A phenylalanine on one strand of the target lay against the heavy-chain loops of an antibody Fv, and an adjoining stretch of surface met the light chain. The target was bacterial large ribosomal subunit protein uL18. All structures and binding outcomes here were computed, and none was measured in the lab.

Target sequence: MKRLIAQAKRRQKRKLRIRSVVKGTAEQPRLSVFKSNKHFSAQAIDDLKGVTLASISDLEKELKITSTNVEGVKALGKELGKRLKEKNIMNVVFDRNGFVYHGVIKSFADAVREAGIKF

Starting Fv: VH: EVQLVQSGAELKKPGESLKISCKASGYDFTFFFIVWVRQMPGEGLEWMGSIQPFNSETRYSLSFEGRVTFSVDKSTTTAYLQWSSLKVSDSAIYYCARVLPPRGYGGYFDPWGQGTLVTVSS VL: DIVMTQSPSSLSASVGDRVTITCRASQSIDSYLNWYQQKPGKAPKVLIYAASKLESGIPSRFSGSGSGSHFTLTISSLQPEDFATYYCQESYHIFSPTFGQGTKVEIK

This is the structural model for those sequences.
Amino acid sequence: MKRLIAQAKRRQKRKLRIRSVVKGTAEQPRLSVFKSNKHFSAQAIDDLKGVTLASISDLEKELKITSTNVEGVKALGKELGKRLKEKNIMNVVFDRNGFVYHGVIKSFADAVREAGIKF
Amino acid sequence: EVQLVQSGAELKKPGESLKISCKASGYDFTFFFIVWVRQMPGEGLEWMGSIQPFNSETRYSLSFEGRVTFSVDKSTTTAYLQWSSLKVSDSAIYYCARVLPPRGYGGYFDPWGQGTLVTVSS
Amino acid sequence: DIVMTQSPSSLSASVGDRVTITCRASQSIDSYLNWYQQKPGKAPKVLIYAASKLESGIPSRFSGSGSGSHFTLTISSLQPEDFATYYCQESYHIFSPTFGQGTKVEIK
Repeated sequence: MKRLIAQAKRRQKRKLRIRSVVKGTAEQPRLSVFKSNKHFSAQAIDDLKGVTLASISDLEKELKITSTNVEGVKALGKELGKRLKEKNIMNVVFDRNGFVYHGVIKSFADAVREAGIKF
Repeated sequence: EVQLVQSGAELKKPGESLKISCKASGYDFTFFFIVWVRQMPGEGLEWMGSIQPFNSETRYSLSFEGRVTFSVDKSTTTAYLQWSSLKVSDSAIYYCARVLPPRGYGGYFDPWGQGTLVTVSS
Repeated sequence: DIVMTQSPSSLSASVGDRVTITCRASQSIDSYLNWYQQKPGKAPKVLIYAASKLESGIPSRFSGSGSGSHFTLTISSLQPEDFATYYCQESYHIFSPTFGQGTKVEIK
């Protein structure tokens, strides 16, 4: 009885850990990325308050992003890093939302790091 | 042309189930959130919640959690709003809308569907 | 939860009048405030986003201003087609955006 209960408890903890969602705070927001074939966006989220502290999208006309290839998302990453620093945010937790960490996702993340943001 | 076209008006009795649709066209369906908004007769607008079509992730307002279900079908670019058991107090116009994220923070709603009138009476 | 309060609840004005509608948030929402127009029997339509940015295709007689907790929508010269109800909506809280109660504008 005690052994079966302990085993079930350990299994539940592993399941919760696997399902654990990356959570952001005001001091270390969650940098959540999203992309499609045509578009790219990212948000720095404080999950505790339910607010976005900074964001970026290729849909922002002032950024003049014509393609969300590697070069386009590097420009987005550089600008987001600037926006984060303007709000005194130097640390994030990266959330790739199940996208593979290469190509445009990696290029975006690298550009945010190059702008001085730690993660 | 970006459009959201909703299913037609419904006349239902209390306790019946209902599923209404919102067909999207003219844009990248999986990139943008869809929201549902209720408007009671003669009343203002009330956000019900959102769904992310890419992964079906949902958020419900506290007033609607447990009372409605959102879903999507990516192959038909259609969003759905569903009740398992209607109440007379569910009589309202229901809108779907696309969320545009031009600069962060939940965005704004554009376009809106034309609305679906749901009437629940005994 | 945040409360969005519009003033006035309704108004009557003549064609050509300058109309001002206010929206007050119960706490700061920075500039994350949108304005919608809803004509009778129609779906809402966005006019202004991010407090002051005019959506494409919206006439320049519409303008928005404000930040923090006080916002205004101004119609510089009211036209017959501007008879509608106007709603503000905060987009600061991504898990619970809130609409104001609406302002009905009637043409005399």

Numbering runs sequentially along each chain, without an antibody scheme. That phenylalanine, target F34, initially touched heavy-chain F31, Q52 and F54. Each trial edited the best design so far, called the parent.

Trial 1 made heavy-chain F31->I, replacing a ring that lay against target F34, K35, S36, H39 and F40. In its presence, predicted binding appeared greatly diminished. No reliable pose emerged, suggesting that a smaller, branched side chain could not fill this broad patch.

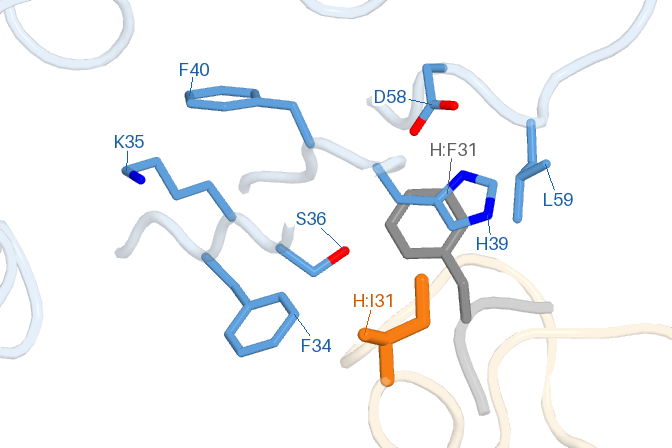
Heavy-chain F31->I near target F34, H39 and F40, with the old side chain gray, the new one orange and target residues blue. Throughout, dashed lines are the polar contacts of just the one model drawn; a bond that most other predictions lack is treated as absent in the text.

Trial 2 made light-chain Y32->F/Y92->R, where Y32 had grazed target K87 and Y92 had rested on target V51. This variant was predicted to bind much like the parent, which was retained. Light-chain F32 brushed target T52, light-chain R92 still met V51, and heavy-chain F33 gained contact with target F34. Arginine's aliphatic stem perhaps stood in for the ring.

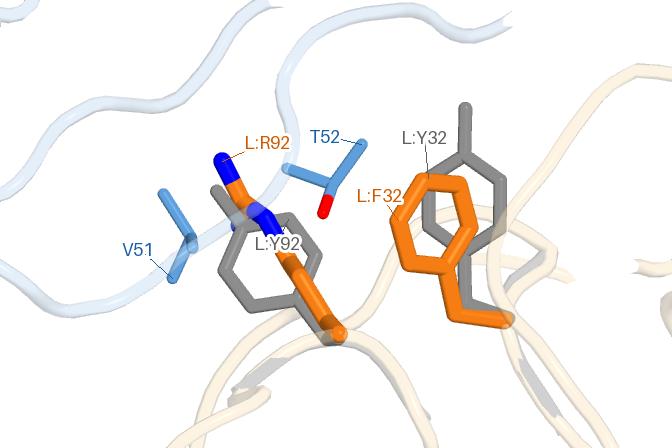
Light-chain Y32->F/Y92->R beside target V51 and T52, with the parent overlaid on the new pose.

Trial 3 made heavy-chain F54->Y/G104->P. F54 had touched target F34 and F99, while the G104 backbone had hydrogen-bonded to target S55. With both in place, modelled binding was far weaker, and the complex was uncertain. Proline lacks an amide hydrogen and restricts backbone shape, making it a plausible, though unisolated, cause.

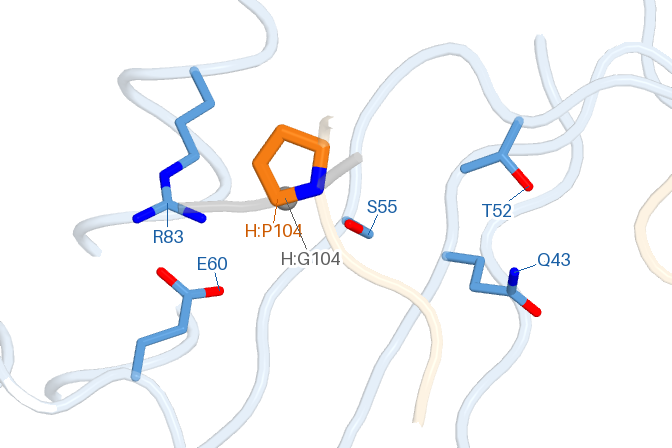
Heavy-chain G104->P near target Q43, S55 and E60.

Trial 4 made light-chain I94->R/F95->W. I94 had contacted target I45 and shared a backbone hydrogen bond with target G50, on which light-chain F95 rested. With these edits present, computed binding appeared sharply reduced. The Fv could not be placed reliably, possibly because the larger side chains crowded a close backbone approach.

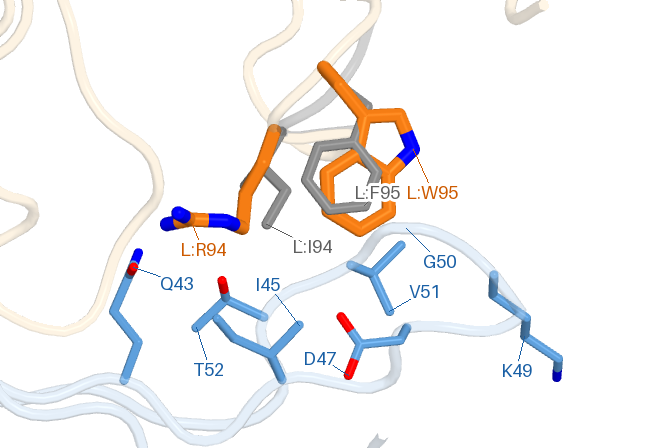
Light-chain I94->R/F95->W overlaid on the parent's pose near target I45 and G50.

Trial 5 made heavy-chain Q52->W/F54->Y. Both old residues had touched target F34, and F54 had also reached target F99. This variant was predicted to bind more tightly and became the parent. W52 spanned target F34, N97 and F99, Y54 kept F99, and heavy-chain F33 gained F34. The broad indole probably suited this aromatic surface, although neither edit was tested alone.

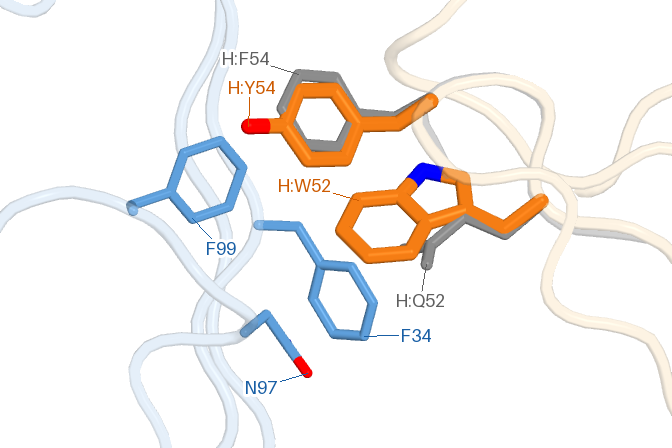
Heavy-chain Q52->W/F54->Y beside target F34, N97 and F99, with the earlier binder overlaid on the new pose.

Trial 6 made light-chain Y32->D/S96->G. In this parent Y32 hydrogen-bonded to the backbone of target T52, while S96 had no consistent partner. With the pair in place, expected binding was much weaker, without a dependable pose. Aspartate may have been too short for that bond, or glycine may have loosened its loop.

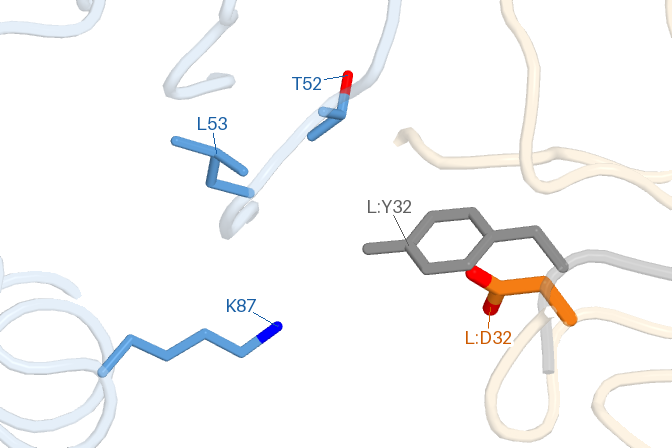
Light-chain Y32->D near target T52, L53 and K87.

Trial 7 made light-chain I94->A/S96->R. I94 had engaged target I45 and G50, whereas S96 had held nothing steadily. In the presence of both edits, predicted binding fell steeply, and no convincing complex formed. Alanine might have left a gap, or arginine might have added unsuitable bulk and charge.

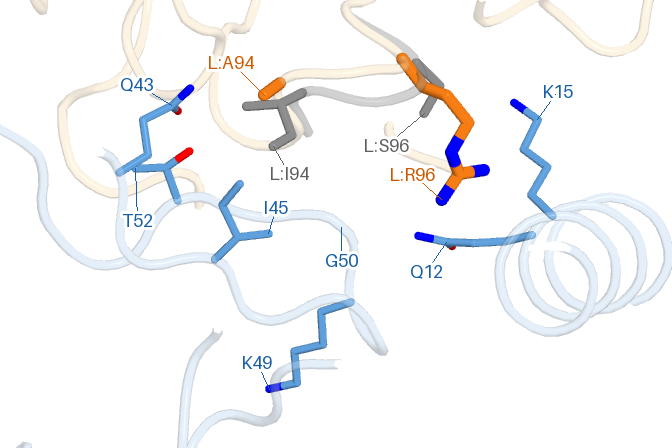
Light-chain I94->A/S96->R overlaid on the parent's pose near target K15, I45 and G50.

Trial 8 made heavy-chain F31->L/P102->A. F31 had covered the patch around target F34 and H39, and P102 had met target Q43 and S55. The variant was modelled as binding far more loosely, with no trustworthy placement. As in trial 1, an aliphatic residue seemed a poor substitute for the ring, though losing proline's rigidity could also have mattered.

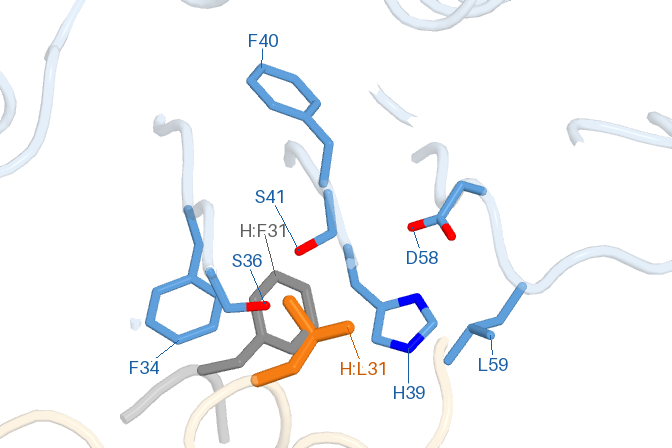
Heavy-chain F31->L near target F34, H39 and F40.

Trial 9 made heavy-chain G104->Y, at the backbone link to target S55. With tyrosine in place, predicted binding was weaker than the parent's. Y104 kept no lasting target contact. Together with trial 3, this suggested that the link depended on glycine's small size or backbone freedom.

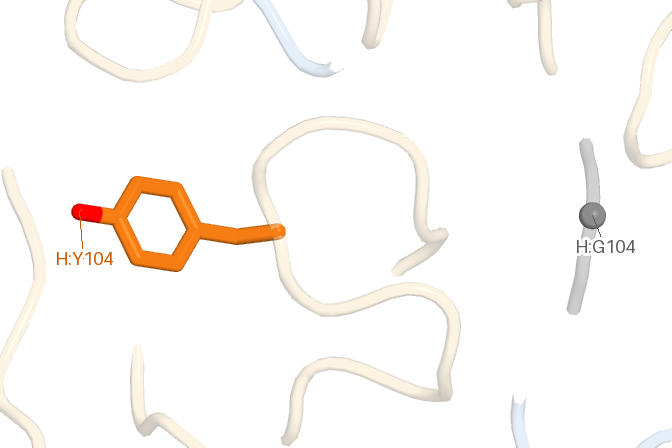
Heavy-chain G104->Y, with the parent overlaid on the new pose and no target residue near enough to draw.

Trial 10 made heavy-chain F33->W/light-chain Y92->F, whose old rings had touched target F34 and V51, respectively. In their presence, computed binding appeared diminished. The pose shifted, and although light-chain F92 kept V51 and heavy-chain Y54 gained F34, heavy-chain W33 found no stable partner and heavy-chain W52 lost target N97 and F99. The bulkier W33 may have disturbed the aromatic cluster, but its effect was not isolated.

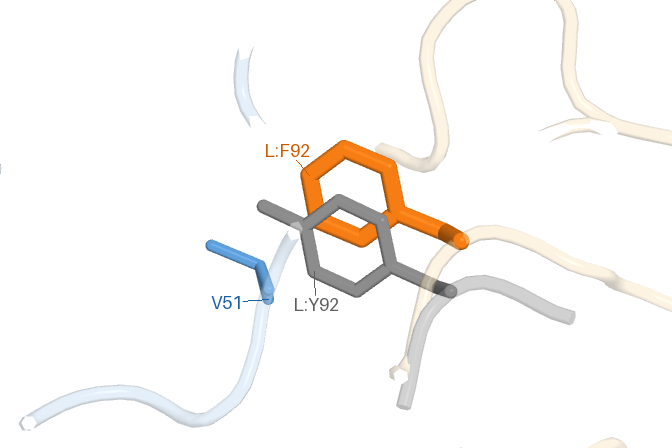
Light-chain Y92->F beside target V51.

Trial 11 made light-chain I94->T, where isoleucine had leaned on target I45 and paired backbones with target G50. This Fv was expected to bind more tightly and became the parent. T94 preserved the G50 bond and added hydrogen bonds to the backbone and side chain of target T52, while light-chain F95 picked up I45. Threonine apparently offered a useful hydroxyl while retaining a compact, branched shape.

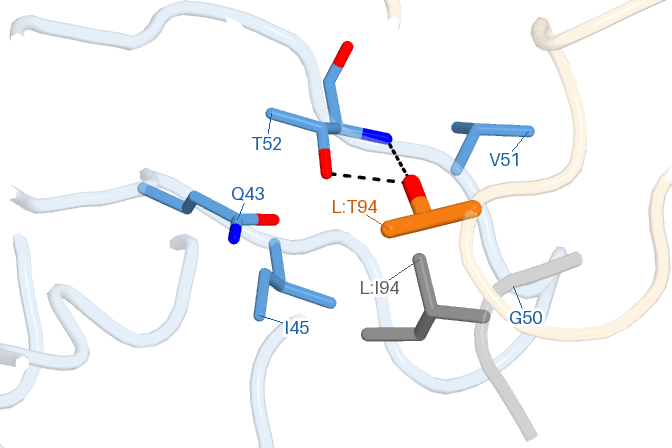
Light-chain I94->T near target I45, G50 and T52.

Trial 12 made heavy-chain F32->Y/L100->I. F32 had touched target H39 and L59, and L100 had lacked a regular partner. With both in place, modelled binding was stronger, and they were carried forward. Y32 kept only L59, I100 remained unengaged, and heavy-chain F31 gained target S41. The loops may have settled differently, but the contacts did not clearly explain the gain.

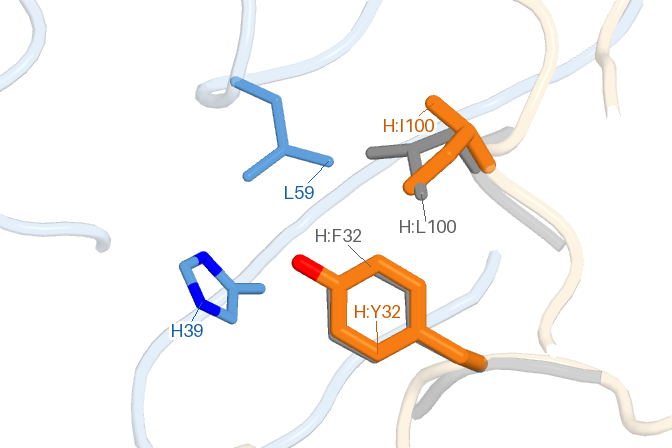
Heavy-chain F32->Y/L100->I near target H39 and L59.

Trial 13 made heavy-chain T58->D/light-chain F95->A. T58 had made no persistent contact, while F95 had covered target I45. With these edits present, predicted binding appeared much reduced, and the pose was unresolved. Uncovering hydrophobic I45 was a likely cost, although the new charge could have contributed.

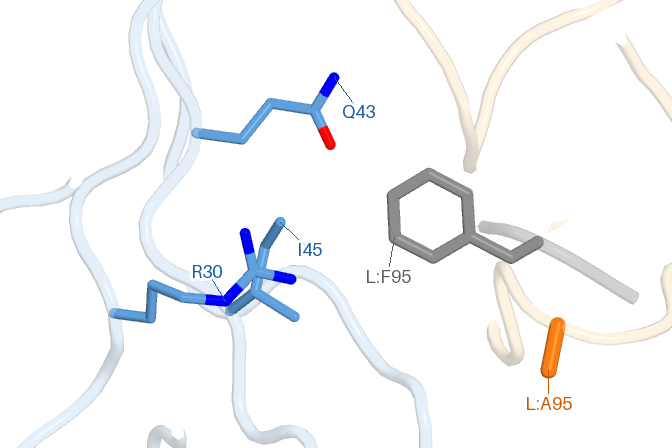
Light-chain F95->A overlaid on the parent's pose near target R30, Q43 and I45.

Trial 14 made heavy-chain R59->T, replacing a positive side chain close to the likewise positive target R30. The variant was predicted to bind far more loosely. T59 only skimmed target Q12 and R19, and heavy-chain L62 met target A8, hinting at a displaced Fv. Removing an apparent repulsion had not helped, and the contacts did not reveal why.

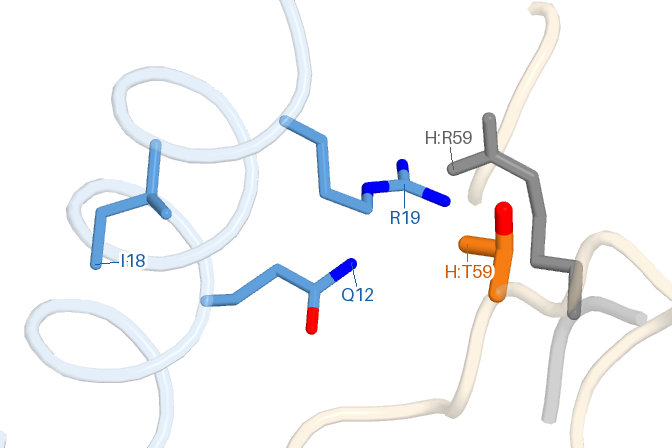
Heavy-chain R59->T near target Q12, I18 and R19.

Trial 15 made heavy-chain T58->A/light-chain F95->L, again changing the unengaged threonine and the ring on target I45. With these in place, computed binding was far weaker. A58 stayed unengaged, and L95 merely grazed target G50. Hydrophobicity without the ring's reach seemed insufficient, though both this trial and trial 13 also changed heavy-chain T58.

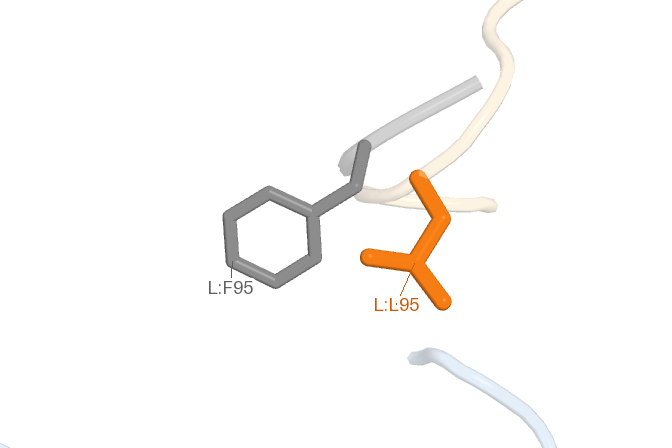
Light-chain F95->L, with the parent overlaid on the new pose and no target residue within drawing distance.

Trial 16 made heavy-chain P101->S, where proline had rested against target L59. In its presence, predicted binding dropped greatly, leaving no credible pose. Serine probably sacrificed both a nonpolar contact and the stiffness that shaped CDR-H3.

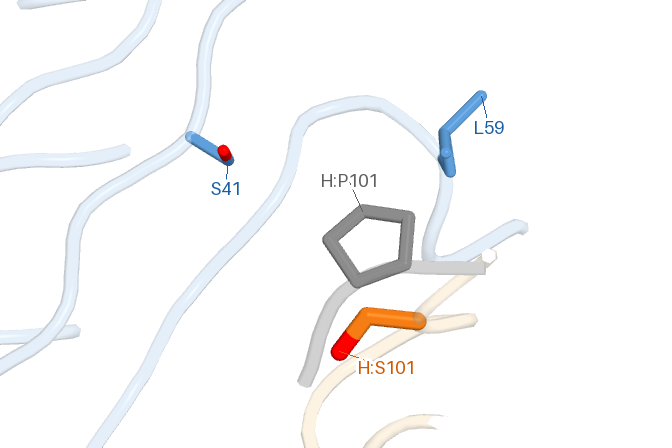
Heavy-chain P101->S overlaid on the parent's pose near target S41 and L59.

The best design came from trial 12 and carried heavy-chain F32->Y/Q52->W/F54->Y/L100->I with light-chain I94->T. Its interface was modelled confidently, and its predicted binding was far better than the starting Fv's.

Final Fv: VH: EVQLVQSGAELKKPGESLKISCKASGYDFTFYFIVWVRQMPGEGLEWMGSIWPYNSETRYSLSFEGRVTFSVDKSTTTAYLQWSSLKVSDSAIYYCARVIPPRGYGGYFDPWGQGTLVTVSS VL: DIVMTQSPSSLSASVGDRVTITCRASQSIDSYLNWYQQKPGKAPKVLIYAASKLESGIPSRFSGSGSGSHFTLTISSLQPEDFATYYCQESYHTFSPTFGQGTKVEIK

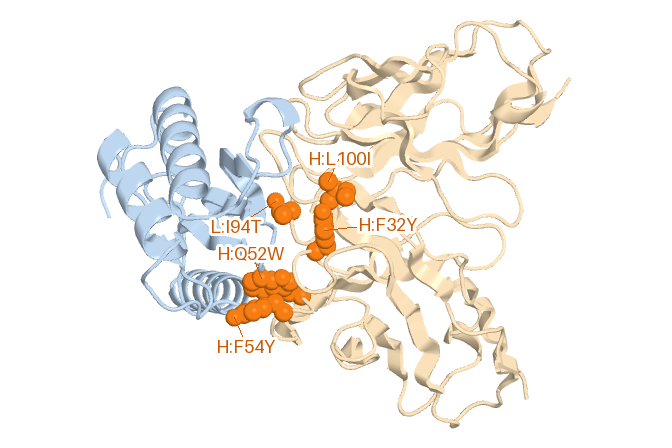
The final complex, with the target pale blue, the binder pale orange and side chains differing from the start as orange spheres.

Overall, the predictions favored aromatic cover around target F34, H39 and F99, supplied by heavy-chain F31, F33 and the W52 and Y54 pair. Heavy-chain Y32, introduced together with I100, joined P101 against target L59, while heavy-chain G104 offered its backbone to target S55. On the light chain, they favored a small hydroxyl-bearing residue at 94, bonding to target G50 and T52, and phenylalanine at 95 over target I45. They disfavored aliphatic replacements for heavy-chain F31, proline or bulk at heavy-chain 104, serine at heavy-chain 101, and threonine for heavy-chain R59 despite its like-charged neighbor. Paired edits also cautioned, less conclusively, against enlarging heavy-chain F33, putting aspartate at light-chain 32, using arginine or alanine at light-chain 94, or resizing light-chain F95.